User: The target is a predicted hydrolase from Vibrio: MVKRPANFHGGTMHKAILFDWGDTLMIDDKTQQGKMRYWDKIQLVNGASETLRKLSSVYPLYVATGAGDSTIKDIHAAFARAEIDVFIKGYFNRQNIPFLKGSSDFYLAISSALGVKPQELCMIGDSLEKDIIPAKQAGLSAIWLNHHRHTPPPQIVAITQLQALENLLL

The starting binder is a nanobody: EVQLVESGGGLVQPGGSLTLSCAASGFTISNHNMAWYRQAPGKKRELVAYIFRDGSTKYMKSVKGRFTISRDNAKNSVYLQMNSLRAEDTAVYYCAALDPVYAGNYWGQGTLVTVSS

Folding the sequences together gives this model.
Amino acid sequence: MVKRPANFHGGTMHKAILFDWGDTLMIDDKTQQGKMRYWDKIQLVNGASETLRKLSSVYPLYVATGAGDSTIKDIHAAFARAEIDVFIKGYFNRQNIPFLKGSSDFYLAISSALGVKPQELCMIGDSLEKDIIPAKQAGLSAIWLNHHRHTPPPQIVAITQLQALENLLL
Amino acid sequence: EVQLVESGGGLVQPGGSLTLSCAASGFTISNHNMAWYRQAPGKKRELVAYIFRDGSTKYMKSVKGRFTISRDNAKNSVYLQMNSLRAEDTAVYYCAALDPVYAGNYWGQGTLVTVSS
Repeated sequence: MVKRPANFHGGTMHKAILFDWGDTLMIDDKTQQGKMRYWDKIQLVNGASETLRKLSSVYPLYVATGAGDSTIKDIHAAFARAEIDVFIKGYFNRQNIPFLKGSSDFYLAISSALGVKPQELCMIGDSLEKDIIPAKQAGLSAIWLNHHRHTPPPQIVAITQLQALENLLL
Repeated sequence: EVQLVESGGGLVQPGGSLTLSCAASGFTISNHNMAWYRQAPGKKRELVAYIFRDGSTKYMKSVKGRFTISRDNAKNSVYLQMNSLRAEDTAVYYCAALDPVYAGNYWGQGTLVTVSS
């Protein structure tokens, strides 16, 4: 059972959820080459499909990725192969957000594009450096998917399985 | 139909100024982040200036202090004021609007800026 963080939310209601792609929703298999849409085998991170289904009934869900060689169309195709595209309202990468994902400007541009305040967005990802720290710097809520069960840095909300999002966001 | 039409390009001497304009039709820019990009011959298209829905701005390092992006939502238009122009600013300049859903950016056809003595 995921412990409720004492200060995760001081009354802010989320209006949309952002997910990273690789090793957050789909396994980033380093032995495969080229665009994920063309891989022989696409694998979901444990709990991804069920978690997306439940969250999408309450929130618009978006993907926010730094993937460089995949277009939005390529990303959508990979999600469609995994049968999770139906839960995703839209996709953000360098094709439509001209800032590096490791910068707060990436998340501020998404907040502006969706017409919501930064504190109304929640970023979910497995990389502290690219997902969590920059999102928090932009004023977003952020939840770290801590696959390897490292000790979380101070004031970082962490989970070890995607299913724990139900307790934090529903 | 969505359309972005740039104007104001031309030939200018180093140290000179130009104002580029971008008129949008088929959508209301007030709901969009807007940007100017440029593409010099043989180079990749690169961000020049970005303006958020709330009017805040970001610039590439080499143009900061010389260029100013602005928006006039009432006229459905975006502008780029270019001052202290240099030869390396020579490029085709494109207006862009971010589409946050599936399709990516909308693009104009571009306007040529040539900076030469």

Where is the site?

Advisor: It spans a target loop at Q95 to F99, a helix carrying D105, A109, S112 and A113, a strand at G90 to F92, and a helical patch around I72 and H76. Numbering is sequential along each chain and follows no antibody scheme. Every structure and outcome here is a computed view of the interface, with no experiment behind it.

User: What does the nanobody replacement N33→Q do in CDR1?

Advisor: Predicted binding is far weaker. N33 hydrogen-bonds to target S112 and the backbone of A109, whereas the glutamine variant cannot be placed reliably. The amide is retained, so its longer reach probably spoils a close fit against the helix.

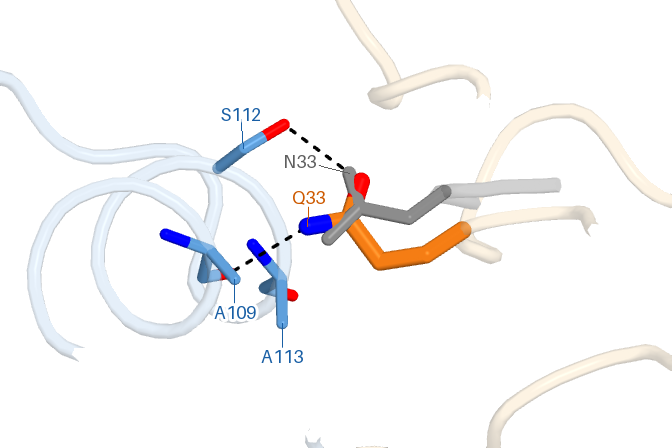
Binder replacement N33→Q, with the old side chain gray, the new one orange, and target A109, S112 and A113 blue. Each close-up shows one of several predicted models, with close polar atoms joined by dashes; the text follows the consensus of the predictions, so the two can differ.

User: And V101→A in CDR3?

Advisor: The predicted effect is positive, and this becomes the running best. Valine only grazes target K89, and alanine has no lasting contact. A smaller side chain may suit the loop, but the contacts do not explain the gain.

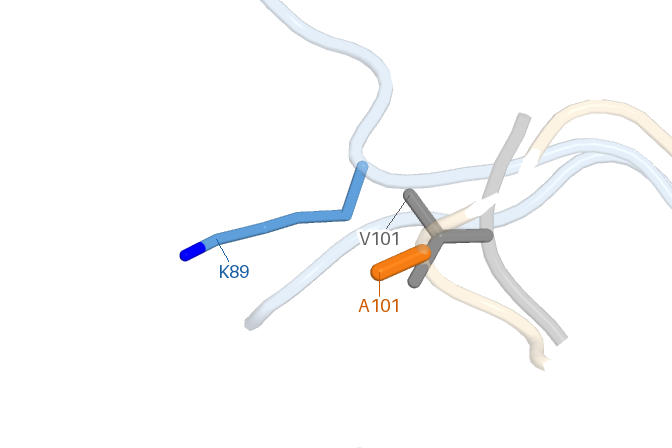
V101→A beside target K89.

User: What about L98→Q in the same loop?

Advisor: It is predicted to bind far worse. Binder L98 rests against target N96 and A113, and glutamine trades that packing for a hydrogen bond to the N96 backbone. The polar bond seems a poor substitute for a nonpolar fit.

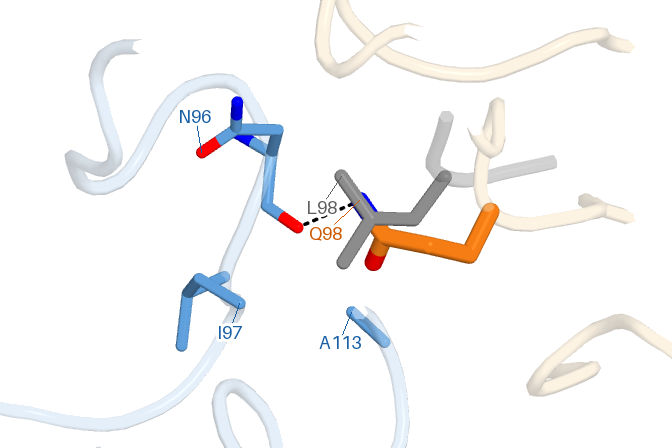
L98→Q with target N96, I97 and A113.

User: How does P100→D fare?

Advisor: Predicted binding is weaker. This CDR3 proline lies against target A113, while aspartate merely brushes N96. Losing the ring's packing and introducing a charge with no partner may both contribute.

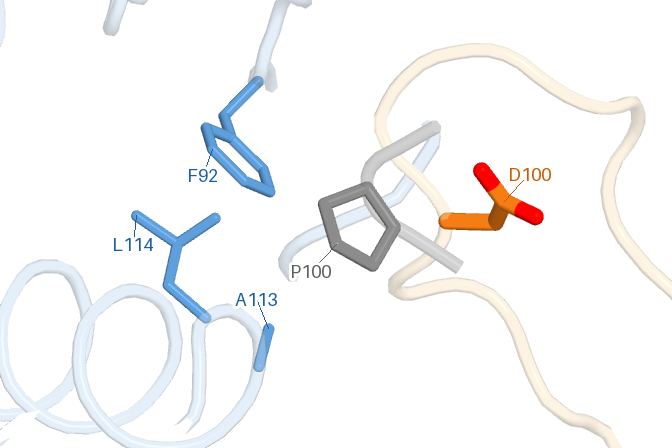
P100→D with target F92, A113 and L114.

User: What happens with Y102→P?

Advisor: Predicted binding is stronger, so it joins A101 in the running best. The CDR3 tyrosine has no stable partner, but proline meets target H76. Elsewhere, the backbone of binder D99 gains a hydrogen bond to target N96, binder R53 shifts a hydrogen bond from the target's S112 backbone to that of A113, and binder K58 loses packing against target D105. Proline restricts backbone motion and may settle the loop into a better shape.

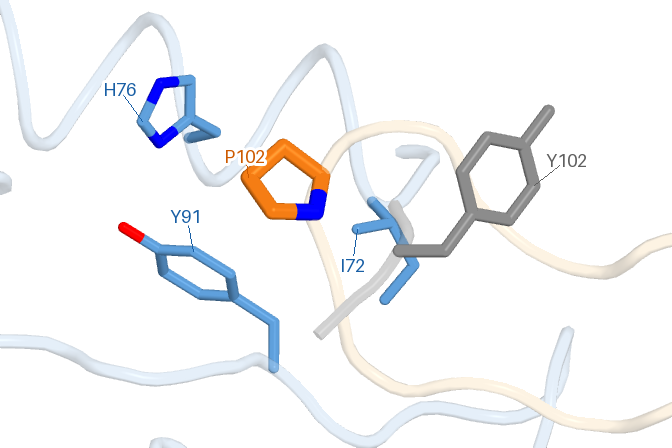
Y102→P with target I72, H76 and Y91, the old binder overlaid on the new pose.

User: And P102→R at that position?

Advisor: The predicted effect is negative. Arginine gives up target H76 and only skims I72 and N96, and binder D99 loses its backbone hydrogen bond. This fits the idea that proline organizes the surrounding loop.

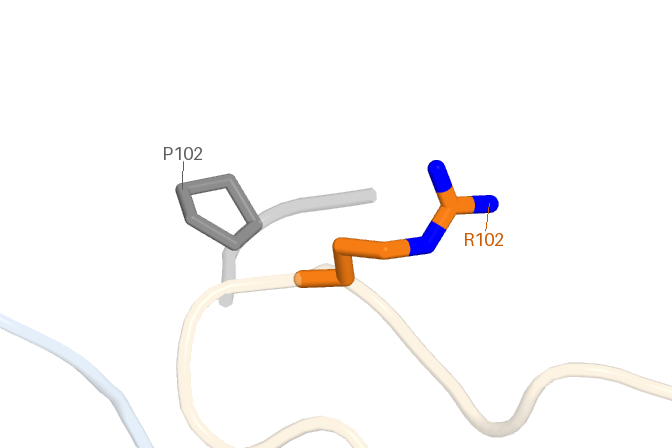
P102→R, with the old binder overlaid on the new pose.

User: What does P100→W do?

Advisor: Predicted binding is about the same, so proline stays. In the running best, binder P100 now sits against target G90 and F92 and shares a backbone-to-backbone hydrogen bond with Y91. Tryptophan preserves these and also reaches target Y62, A113 and L114, with no evident benefit from the extra surface.

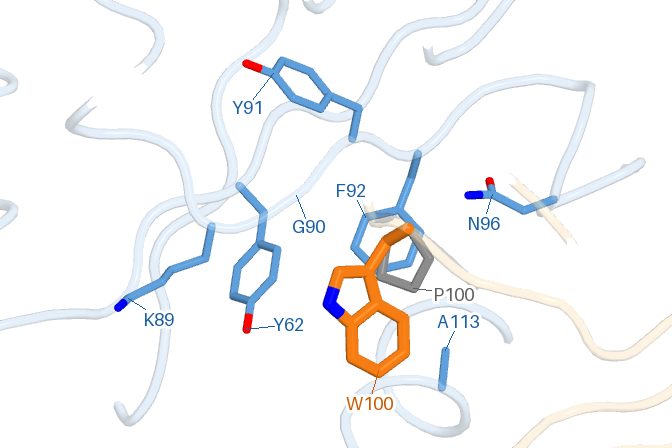
P100→W with target residues including Y62, G90, Y91, F92 and A113.

User: How about N105→Y in CDR3?

Advisor: This variant is predicted to bind worse. Binder N105 hydrogen-bonds to the backbone of target Q95; tyrosine bonds to that of N96 instead, and both lean on N96. Binder D99 loses its bond to target N96, and binder P100 parts from target G90, suggesting that the larger ring disturbs the loop.

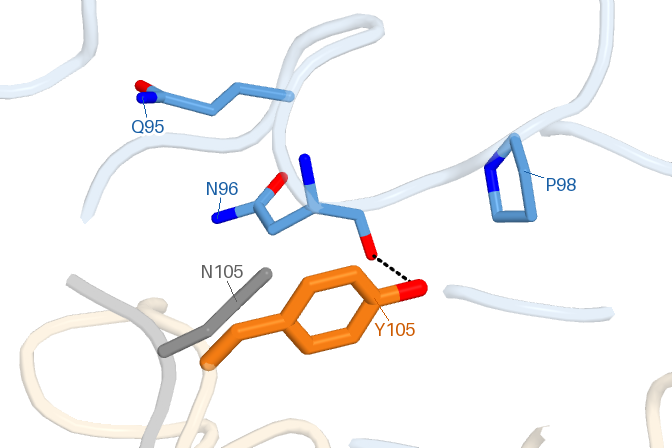
N105→Y with target Q95, N96 and P98.

User: What comes of P100→I?

Advisor: Weaker binding is predicted. Isoleucine holds no consistent contact, so the packing against target G90 and F92 and the bond to Y91 disappear. Since tryptophan is tolerated, keeping the backbone against this strand seems to matter more than simply being hydrophobic.

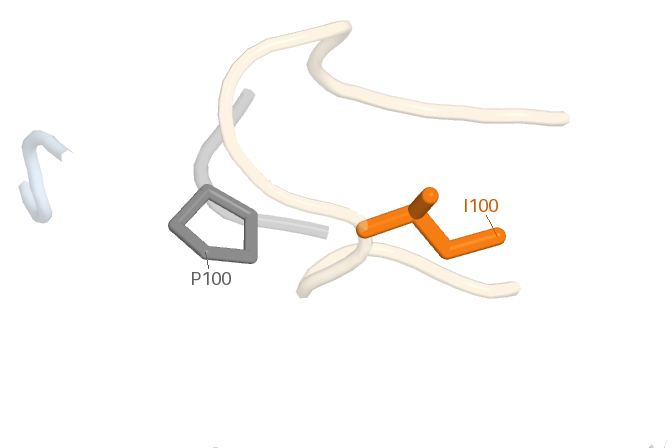
P100→I, with the old binder superimposed on the new pose.

User: And Y50→R in CDR2?

Advisor: The predicted effect is strongly negative. Tyrosine lies against target P98 and F99, and with arginine no reliable arrangement of the complex emerges. Those nonpolar rings probably suit an aromatic partner much better than a flexible, charged one.

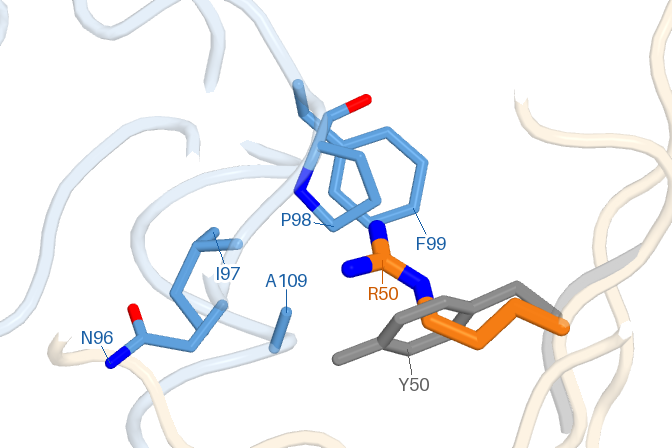
Y50→R overlaid on the earlier design's pose, with target N96, I97, P98, F99 and A109.

User: What does the round with L98→R show?

Advisor: Predicted binding is much weaker. Leucine nestles against target N96, while the arginine variant has no dependable placement. Together with glutamine, this suggests that the position tolerates long polar side chains poorly.

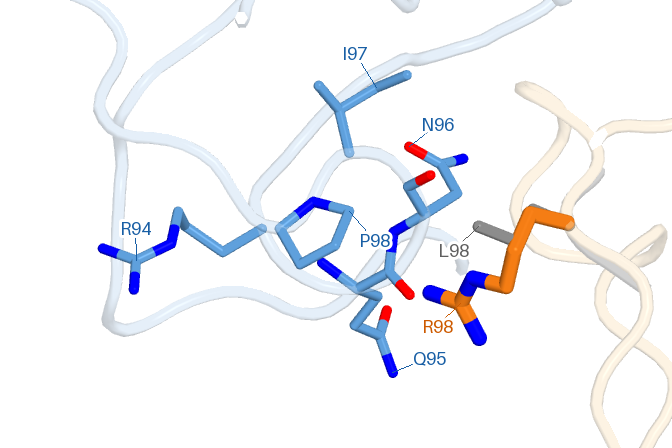
L98→R overlaid on the earlier design's pose, with target R94 through P98.

User: How does R53→T in CDR2 compare?

Advisor: The predicted effect is neutral, and arginine is kept. R53 contacts target S112 and A113, whereas threonine concentrates its hydrogen bonds on S112. Both bond to S112 through their own backbone, which may explain why such different side chains serve similarly.

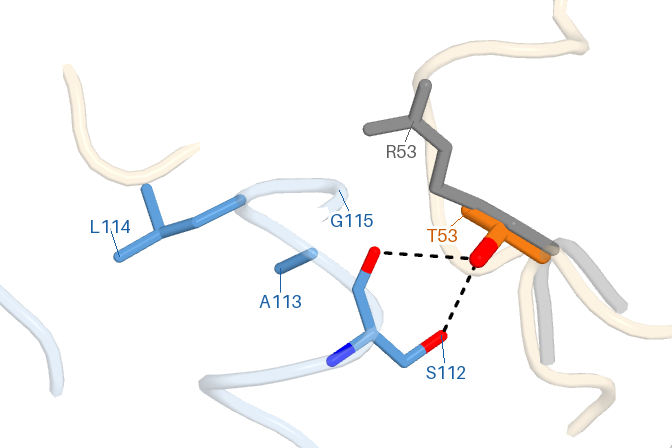
R53→T with target S112, A113, L114 and G115.

User: What about T57→A, also in CDR2?

Advisor: It is predicted to bind far better and enters the running best alongside A101 and P102. Neither threonine nor alanine keeps contact with the target, and the only change elsewhere is that binder N105 stops packing against target N96. An effect on the nanobody's own shape is possible, but the contacts leave this large gain unexplained.

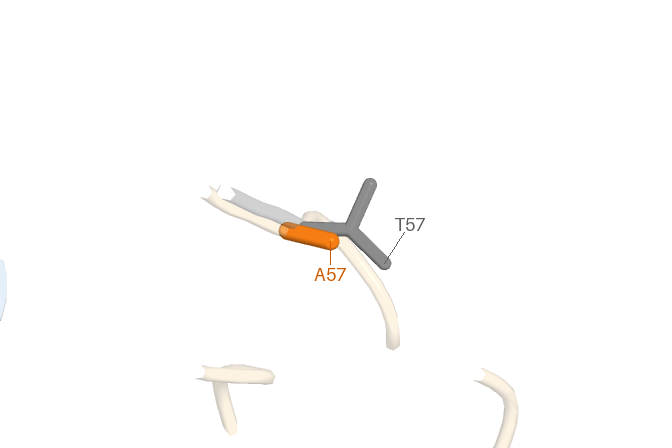
Close-up of T57→A in the binder.

User: And A101→L?

Advisor: Predicted binding is essentially unchanged, so alanine remains. Alanine has only glancing contact with target I72, and leucine adds an equally faint touch on K89. Neither appears to contribute much directly.

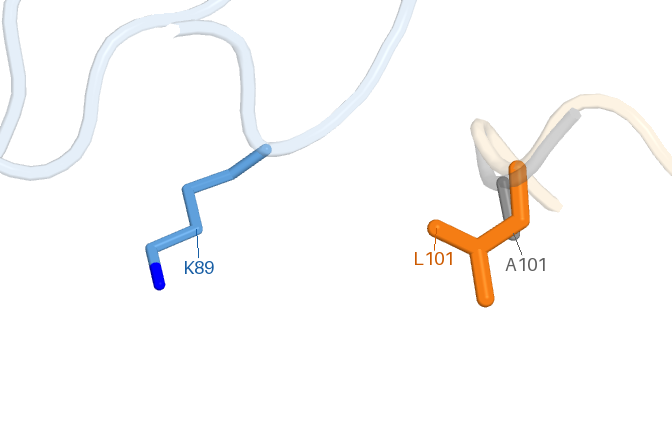
A101→L beside target K89.

User: What does A101→Y do there?

Advisor: The predicted effect is negative. Where alanine just grazes target I72, tyrosine presses against K89, so more contact need not help. With valine also behind alanine and leucine level with it, the loop may disfavor a bulky ring or branching next to the backbone.

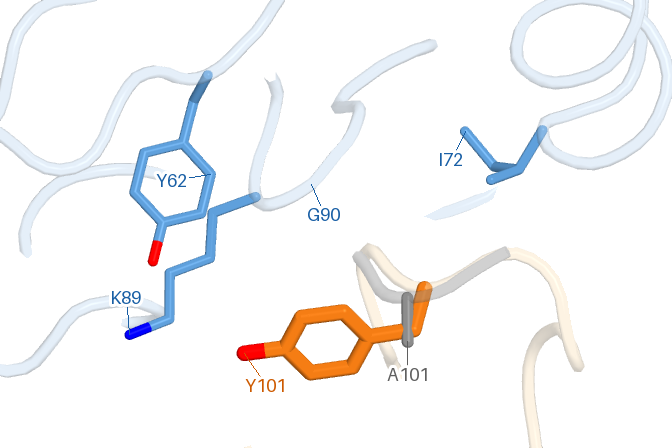
A101→Y with target Y62, I72, K89 and G90.

User: How does D99→F in CDR3 fare?

Advisor: It is predicted to bind worse. The backbone of binder D99 hydrogen-bonds to target N96, while phenylalanine finds no lasting partner. Because the lost bond comes from the main chain, aspartate probably helps indirectly, by supporting the loop's shape.

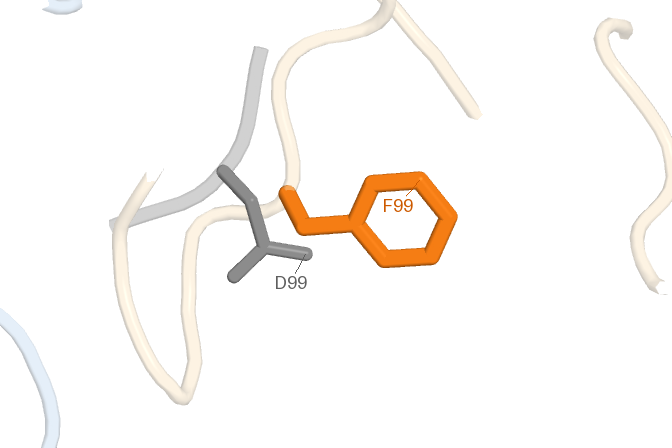
Close-up of D99→F in the binder.

User: And P102→W?

Advisor: Predicted binding is far weaker. Tryptophan leaves target H76 for G90, F92, A113 and L114, overlapping the patch that binder P100 uses in the running best. Binder Y50 loses its hydrogen bond to the target's N96 backbone, and binder F52 loses target F99. The large ring may rearrange the interface, and, like tyrosine and arginine, it lacks proline's backbone restraint.

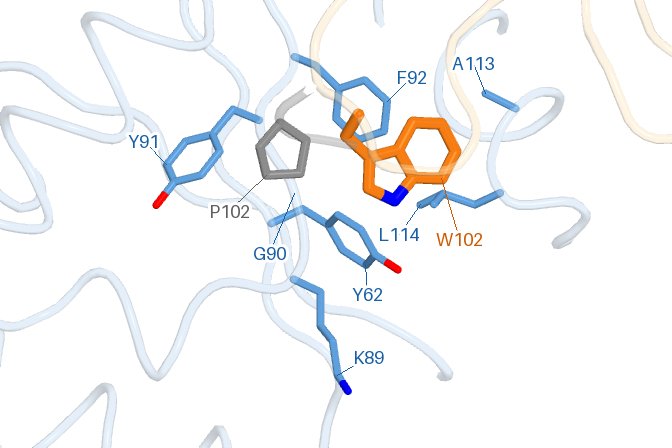
P102→W with target residues including G90, F92, A113 and L114, the old binder overlaid on the new pose.

User: Which design ranks highest overall?

Advisor: The one combining T57→A, V101→A and Y102→P, which has a confidently modelled interface and is predicted to bind far better than the start: EVQLVESGGGLVQPGGSLTLSCAASGFTISNHNMAWYRQAPGKKRELVAYIFRDGSAKYMKSVKGRFTISRDNAKNSVYLQMNSLRAEDTAVYYCAALDPAPAGNYWGQGTLVTVSS

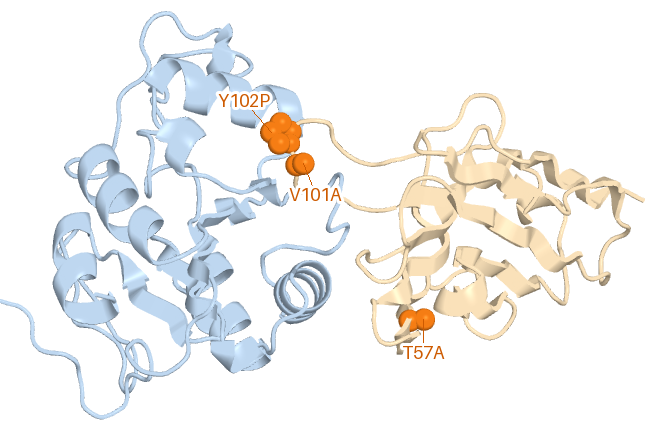
The whole complex, with the target pale blue, the binder pale orange, and side chains that differ from the start as orange spheres.

User: What does this target want from a binder?

Advisor: The predictions favor a short amide at binder position 33 for hydrogen bonding to the target helix, an aromatic Y50 against target P98 and F99, and a nonpolar L98 beside target N96. Binder L47 and F52 add packing, and binder K58 forms a salt bridge with target D105, though no round tests these. At binder position 53, either arginine or threonine maintains the backbone bond to target S112.

In CDR3, they favor residues that appear to hold the loop in place: D99 and N105 bonding to the target loop, proline or tryptophan at 100 along the target strand, and proline at 102 against target H76. Alanine suits binder positions 57 and 101 despite little or no direct contact.

They argue against lengthening binder N33, putting arginine at 50 or a long polar side chain at 98, using aspartate or isoleucine at 100, and placing aromatic rings at 99, 101, 102 or 105.